# Reading a minibinder's interface with a DUF7683 protein

The binder covers a patch of strands and loops on a DUF7683 domain-containing protein, where acidic side chains mingle with a few greasy and basic ones. It is a helical minibinder of 86 residues. All structures here are computed, and every verdict on binding comes from evaluating those models rather than from experiment.

Target: MKYIIEVFEKESELVVFEVNLPEGSDSQLAQIMGWSVPQRGDEGYDLTTSQAAAIEALAGKQFYDSNHVFQLTCNVD

Starting binder: GEDEDDTFLRAKRLFLSILDRGDPTESFFRNRLRFKRYFQKLSGLSNDEIDEALDELEEIVEEAKNDEDYEDAEEAFEEILERVLQ

Modelled complex:
Amino acid sequence: MKYIIEVFEKESELVVFEVNLPEGSDSQLAQIMGWSVPQRGDEGYDLTTSQAAAIEALAGKQFYDSNHVFQLTCNVD
Amino acid sequence: GEDEDDTFLRAKRLFLSILDRGDPTESFFRNRLRFKRYFQKLSGLSNDEIDEALDELEEIVEEAKNDEDYEDAEEAFEEILERVLQ
């Protein structure tokens, strides 16, 4: 499973940036997102501020700002 | 690379997956931005043109749910994708 953070402009809703998450993040993301079932690879989740902060720590990268919309997407390899 | 062909297949797989959900209309709403991203990557369309294609796609999903006829929905989706690629 490939996990990507997608960053959208609020007004246009166009994607402007993407962050690839580390391989093997499945169990950490399940804990952060509260998933009780395996992901299928067709999911997109809007992130809360606390979820975004936890994912920044997981990725070792800062990407969050209050001027954009952030989705965590699950993608089949 | 990870290529317009790859993005096309991902968009098609996402659409078929949405039709397989218990509430395809709700699932489409939750994934509207993913479709917008795919259309943005696949085309040179303006933001307004992409939004029109997404509104059309939403109507296809609603009709498929109401009529329980997903065969026509898949064909209609592929026609939208082909138009977006031009």

Substitutions are always in the binder. Each mutant is compared with the parent sequence, the best design up to that point.

## 1. Positions 13 and 47

Arg13 has no lasting target contact, while Asn47 touches target Ser12 and Leu14 and hydrogen-bonds to the Ser12 backbone. What do Arg13→Ile and Asn47→Ala do?

The mutant is expected to be a stronger binder and becomes the parent sequence. Ile13 meets target Val76, and Ala47 keeps both neighbours without the hydrogen bond. Binder Asn31 gains a bond to the target Asp42 backbone, while Arg32 loses a salt bridge. Added nonpolar contact may explain the gain.

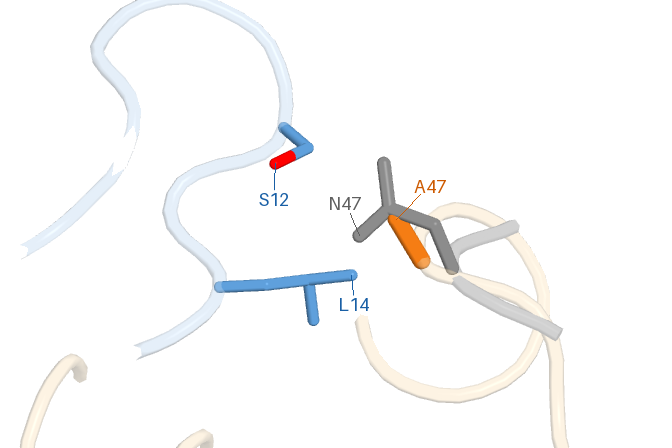
Asn47→Ala beside target Ser12 and Leu14, with the old side chain gray, the new one orange and target residues blue. Dashes in these pictures mark polar contacts in a single prediction; only those that persist from model to model count as bonds in the text.

## 2. Positions 31, 33 and 34

Asn31 bonds to target Asp42, Leu33 rests against target Phe8, Glu13 and Gln71, and Arg34 hydrogen-bonds to target Asn75 and the backbones of Asp42, Glu43 and Cys74. How do Asn31→Val, Leu33→Phe and Arg34→Gln fare?

The modelled interaction gets weaker. Phe33 keeps leucine's neighbours, but Val31 only grazes target Asp42, and the shorter Gln34 misses target Cys74 and Asn75. Lost hydrogen bonds are a plausible cause.

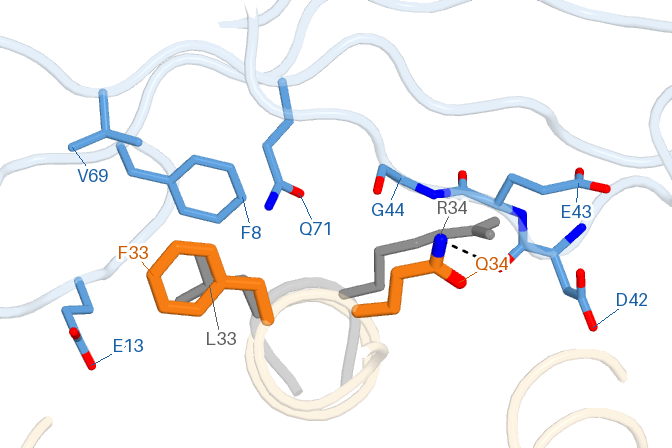
Arg34→Gln and Leu33→Phe with target Phe8, Glu13, Asp42, Glu43 and Gln71.

## 3. Positions 17, 21 and 34

Ser17 hydrogen-bonds to target Arg40 and Asp42, Arg21 forms salt bridges with target Asp42 and Glu43, and Arg34 spans the target's Glu43 and Cys74 strands. What follows from Ser17→Arg, Arg21→Glu and Arg34→His?

The set is predicted to be tolerated, with no clear gain, so the parent sequence stays. Glu21 disengages, but Arg17 pairs with target Asp42, perhaps compensating. His34 bonds to the backbones of target Asp42 and Gly44.

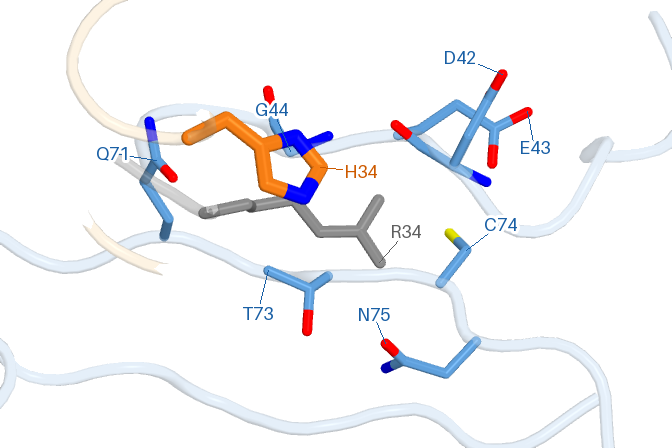
Arg34→His among target Asp42, Glu43, Gly44, Cys74 and Asn75.

## 4. Positions 14, 21 and 31

Binder Leu14, Arg21 and Asn31 all contact target Asp42. How does the site respond to Leu14→Met, Arg21→Lys and Asn31→Ser?

This is a far poorer predicted binder, with no reliable placement on the target. Disturbing several partners of one residue together may be too much, though no new contacts can be examined.

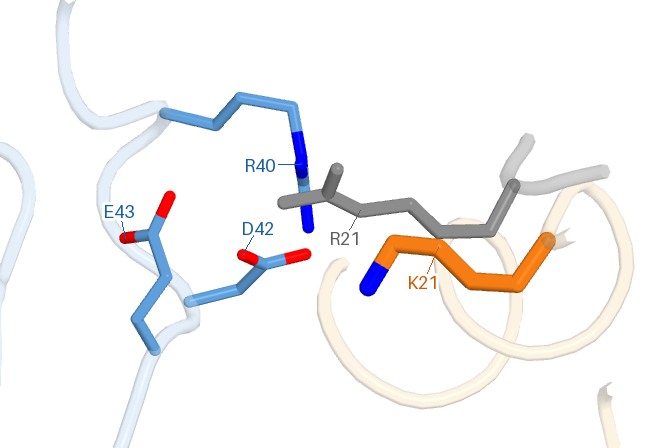
Arg21→Lys near target Arg40, Asp42 and Glu43.

## 5. Positions 20, 31 and 34

Asp20 forms a salt bridge with target Arg40, while Asn31 and Arg34 bond to the target Asp42 backbone. What about Asp20→Gln, Asn31→His and Arg34→Lys?

Weaker binding is expected, and the docking becomes uncertain. Glutamine lacks aspartate's charge, and lysine offers fewer hydrogen-bond donors than arginine; either might contribute.

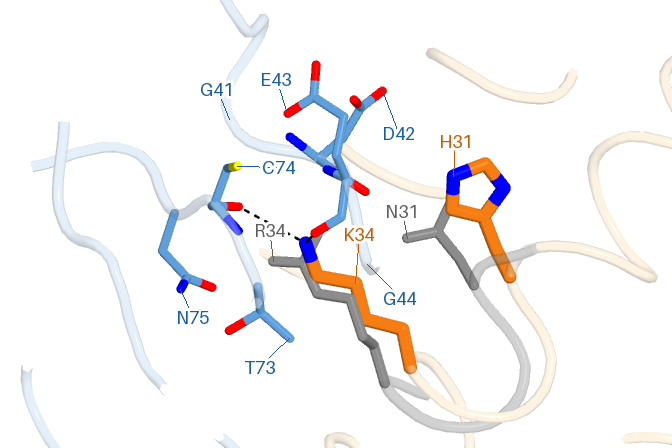
Arg34→Lys and Asn31→His with target Asp42, Glu43, Cys74 and Asn75.

## 6. Positions 17, 34 and 37

Ser17 and Arg34 both bond to target Asp42, and Arg37 forms salt bridges with target Glu6 and Glu18. Where do Ser17→Asn, Arg34→Ala and Arg37→Gln lead?

They are predicted to be severely damaging, leaving no trustworthy complex. Removing two positive charges from an acidic interface is a likely reason.

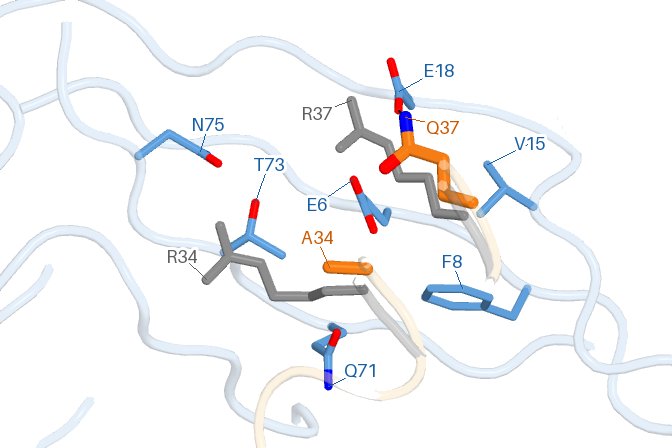
Arg34→Ala and Arg37→Gln near target Glu6, Glu18, Thr73 and Asn75.

## 7. Positions 33, 37 and 40

Leu33 touches target Phe8, Arg37 pairs with target Glu6 and Glu18, and Gln40 meets target Leu14 and the Val15 backbone. What comes of Leu33→Thr, Arg37→Glu and Gln40→Glu?

The modelled interaction gets much weaker, and the binder's position is unresolved. The new glutamates probably repel the target's own, while threonine offers less greasy surface.

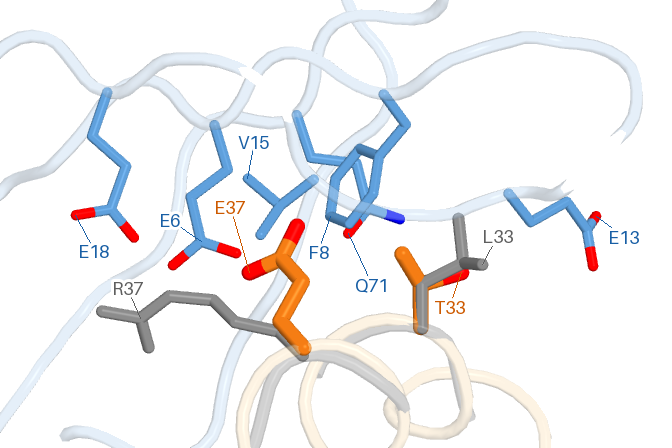
Arg37→Glu and Leu33→Thr, overlaid on the parent's pose, with target Glu6, Phe8 and Glu18.

## 8. Position 37

Besides its salt bridges to target Glu6 and Glu18, Arg37 lies against target Val15. Does Arg37→Lys alone matter?

This mutant is a far better predicted binder and becomes the parent sequence. Lys37 keeps the same partners, and binder Arg34 even loses its bond to the target Asp42 backbone, so the contacts do not explain the gain. The slimmer cation may simply fit better.

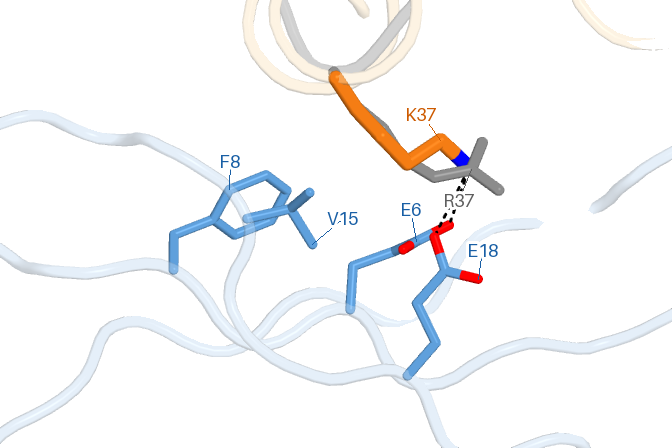
Arg37→Lys with target Glu6, Phe8, Val15 and Glu18.

## 9. Positions 17 and 21

Ser17 hydrogen-bonds to target Arg40 and Asp42, and Arg21 pairs with target Asp42 and Glu43. What happens with Ser17→Gln and Arg21→Lys?

The pair is predicted to be damaging. Gln17 touches target Asp42 without serine's hydrogen bonds, and Lys21 no longer reaches target Glu43. The thinner polar network may be responsible.

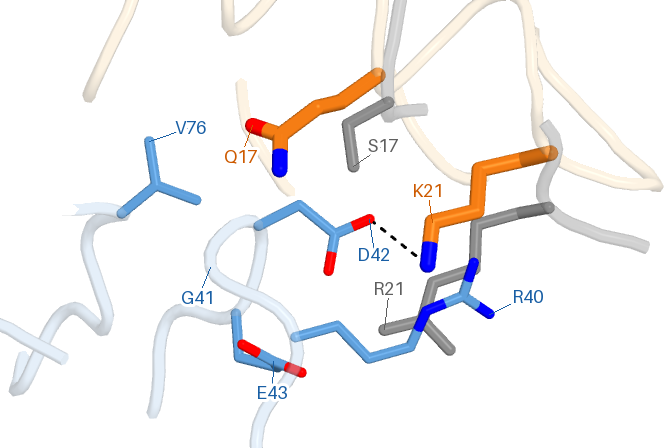
Ser17→Gln and Arg21→Lys beside target Arg40, Asp42 and Glu43.

## 10. Positions 17, 27 and 30

Ser17 bonds to target Arg40 and Asp42, Ser27 only brushes that aspartate, and Arg30 skims target Gly44 and Gln71. How do Ser17→Leu, Ser27→Val and Arg30→Asn compare?

Together they are predicted to be advantageous, and all are carried forward. Leu17 keeps a backbone hydrogen bond with target Arg40 and covers Gly41 and Asp42. Val27 also settles against target Asp42, and Asn30 makes a backbone hydrogen bond with target Gln71. Closer packing seems to outweigh serine's lost bonds, though no substitution can be credited alone.

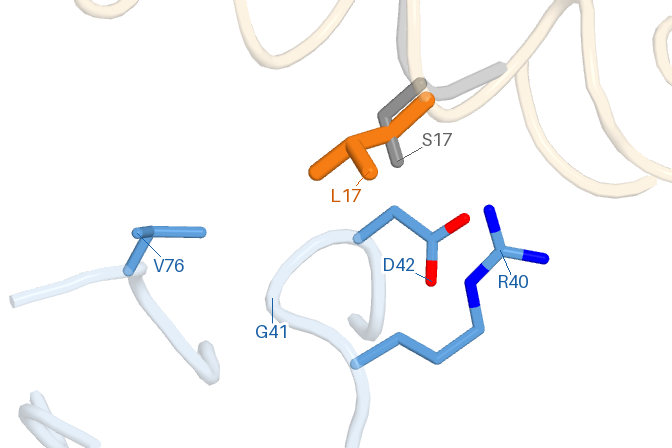
Ser17→Leu with target Arg40, Gly41, Asp42 and Val76.

## 11. Position 33

Leu33 sits against target Phe8, Glu13 and Gln71. What does Leu33→Met change?

A weaker binder is expected. Met33 trades target Gln71 for Val69, and binder Arg34 loses its bond to the target Glu43 backbone. Leucine's compact, branched shape may suit this spot better.

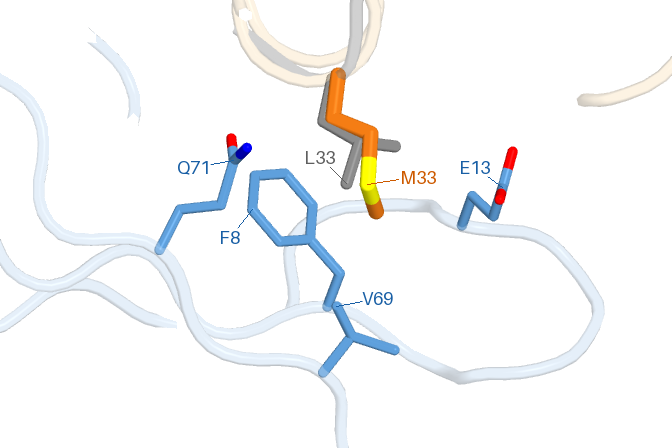
Leu33→Met among target Phe8, Glu13, Val69 and Gln71.

## 12. Positions 14, 65 and 69

Binder Leu14 touches target Asp42, whereas Lys65 and Asp69 have no regular partner on the target. What is the effect of Leu14→Val, Lys65→Ala and Asp69→Asn?

Predicted binding is essentially unchanged, and the parent sequence is kept. Val14 still reaches target Asp42, which may suffice, and the other two remain unengaged. Binder Val27, Asn30 and Lys37 lose contacts without evident cost.

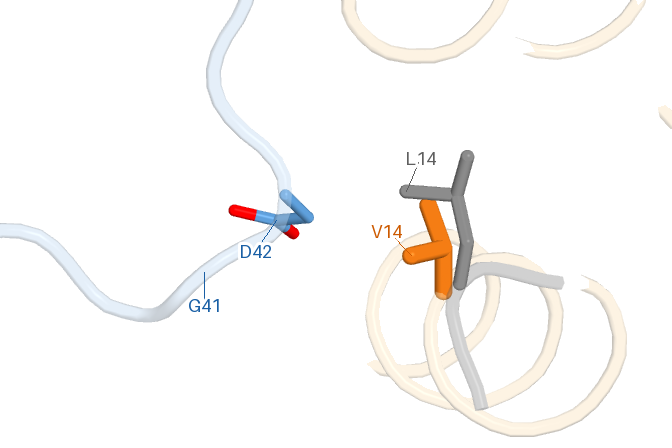
Leu14→Val beside target Gly41 and Asp42.

## 13. Positions 31, 33 and 41

Asn31 bonds to the target Asp42 backbone, Leu33 adjoins target Phe8, and Lys41 forms a salt bridge with target Glu18. How do Asn31→Gln, Leu33→Tyr and Lys41→Tyr perform?

The result is a poorer predicted binder. Gln31 shifts to target Glu43 and Gly44, while Tyr33 and Tyr41 hydrogen-bond to target Glu13 and Glu18, respectively. These additions apparently fail to offset the lost salt bridge and the contacts lost by binder Val27 and Asn30.

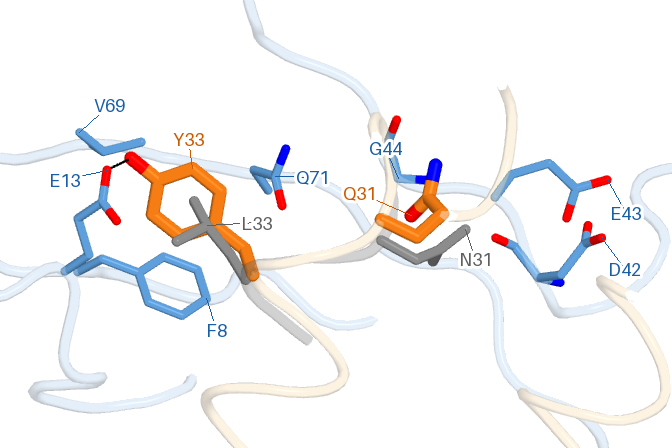
Leu33→Tyr and Asn31→Gln with target Phe8, Glu13, Glu43 and Gly44.

## 14. Positions 2 and 10

Glu2 makes no persistent target contact, and Arg10 bonds to the target Val76 backbone while lying near the like-charged target Lys2. What do Glu2→Leu and Arg10→Glu bring?

The modelled interaction weakens. Leu2 stays unengaged, and Glu10 pairs with target Lys2 but gives up the backbone bond. That bond, or a positive charge facing a largely acidic target, may be worth more than the new pair.

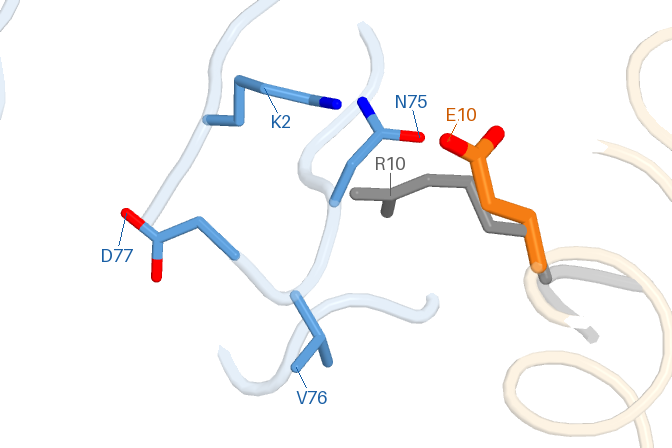
Arg10→Glu near target Lys2, Val76 and Asp77.

## 15. Positions 21, 34 and 40

Arg21 pairs with target Asp42 and Glu43, Arg34 bonds to target Glu43, Cys74 and Asn75, and Gln40 bonds to the target Val15 backbone. How does the complex take Arg21→Tyr, Arg34→Tyr and Gln40→Leu?

The mutant is expected to be a much weaker binder and cannot be placed with confidence. Losing two charges and several hydrogen-bond donors at once is the probable cause.

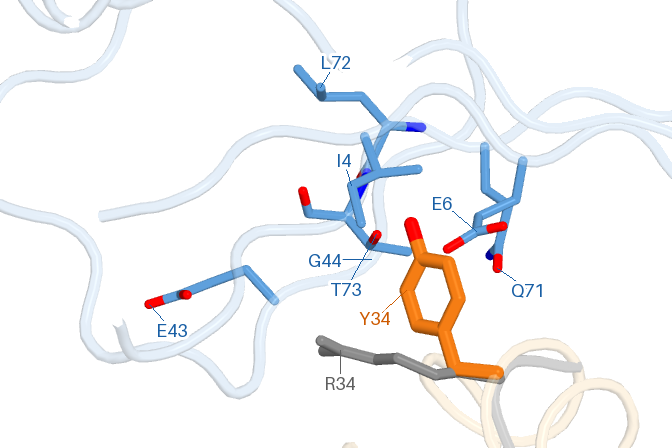
Arg34→Tyr, overlaid on the parent's pose, near target Glu43, Gly44, Gln71 and Thr73.

## 16. Positions 5 and 45

Neither Asp5 nor Leu45 consistently touches the target. What results from Asp5→Glu and Leu45→Ala?

They are predicted to be damaging. Neither new residue engages the target, and binder Lys36 actually gains contacts, so the interface offers no explanation. Trimming leucine might loosen the binder's own packing.

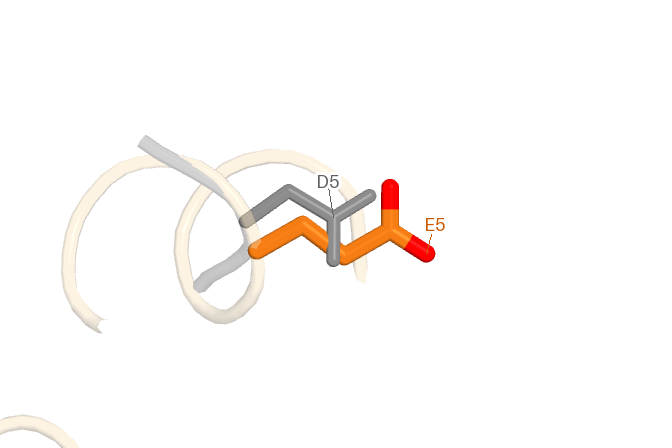
Asp5→Glu, with no target residue close enough to be drawn.

## The resulting design

The best design is mutant 10, a far better predicted binder than the start, with a confidently modelled interface. It carries Arg13→Ile, Ser17→Leu, Ser27→Val, Arg30→Asn, Arg37→Lys and Asn47→Ala.

Final binder: GEDEDDTFLRAKILFLLILDRGDPTEVFFNNRLRFKKYFQKLSGLSADEIDEALDELEEIVEEAKNDEDYEDAEEAFEEILERVLQ

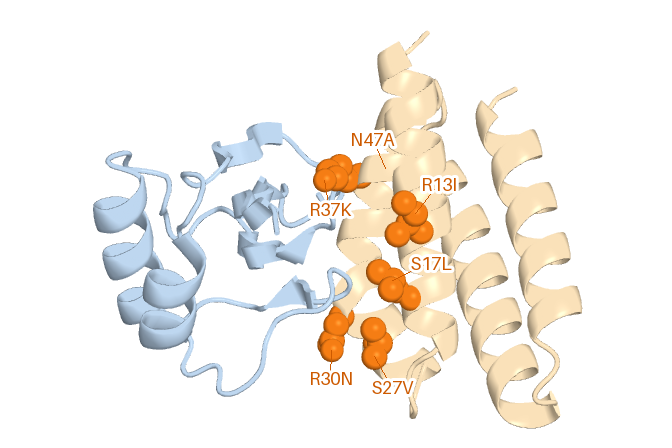
The whole final complex, with the target pale blue, the binder pale orange and side chains that differ from the start as orange spheres.

## What this target wants

The predictions favor positive charge facing target Glu6 and Glu18, supplied by binder positions 37 and 41. Lysine at 37 is the one improvement isolated by a single substitution. At 33 they favor leucine against target Phe8, over methionine in a direct comparison and over aromatic residues only in combinations.

Around target Arg40 to Glu43, the favored design combines nonpolar side chains at 14, 17 and 27 with Asp20, Arg21 and Asn31. Arg34 bonds across neighbouring target strands, although one mutant with histidine there and arginine moved from 21 to 17 holds level. Binder Arg10, Asn30 and Gln40 add backbone hydrogen bonds, Lys36 and Ala47 meet the target's Ser12 loop, and Ile13 arrives with that alanine in a favored pair.

The models argue against making position 37 neutral or acidic and against stripping several charged or hydrogen-bonding partners together. They also caution against assuming that a new salt bridge helps, or that residues outside the interface are free to change.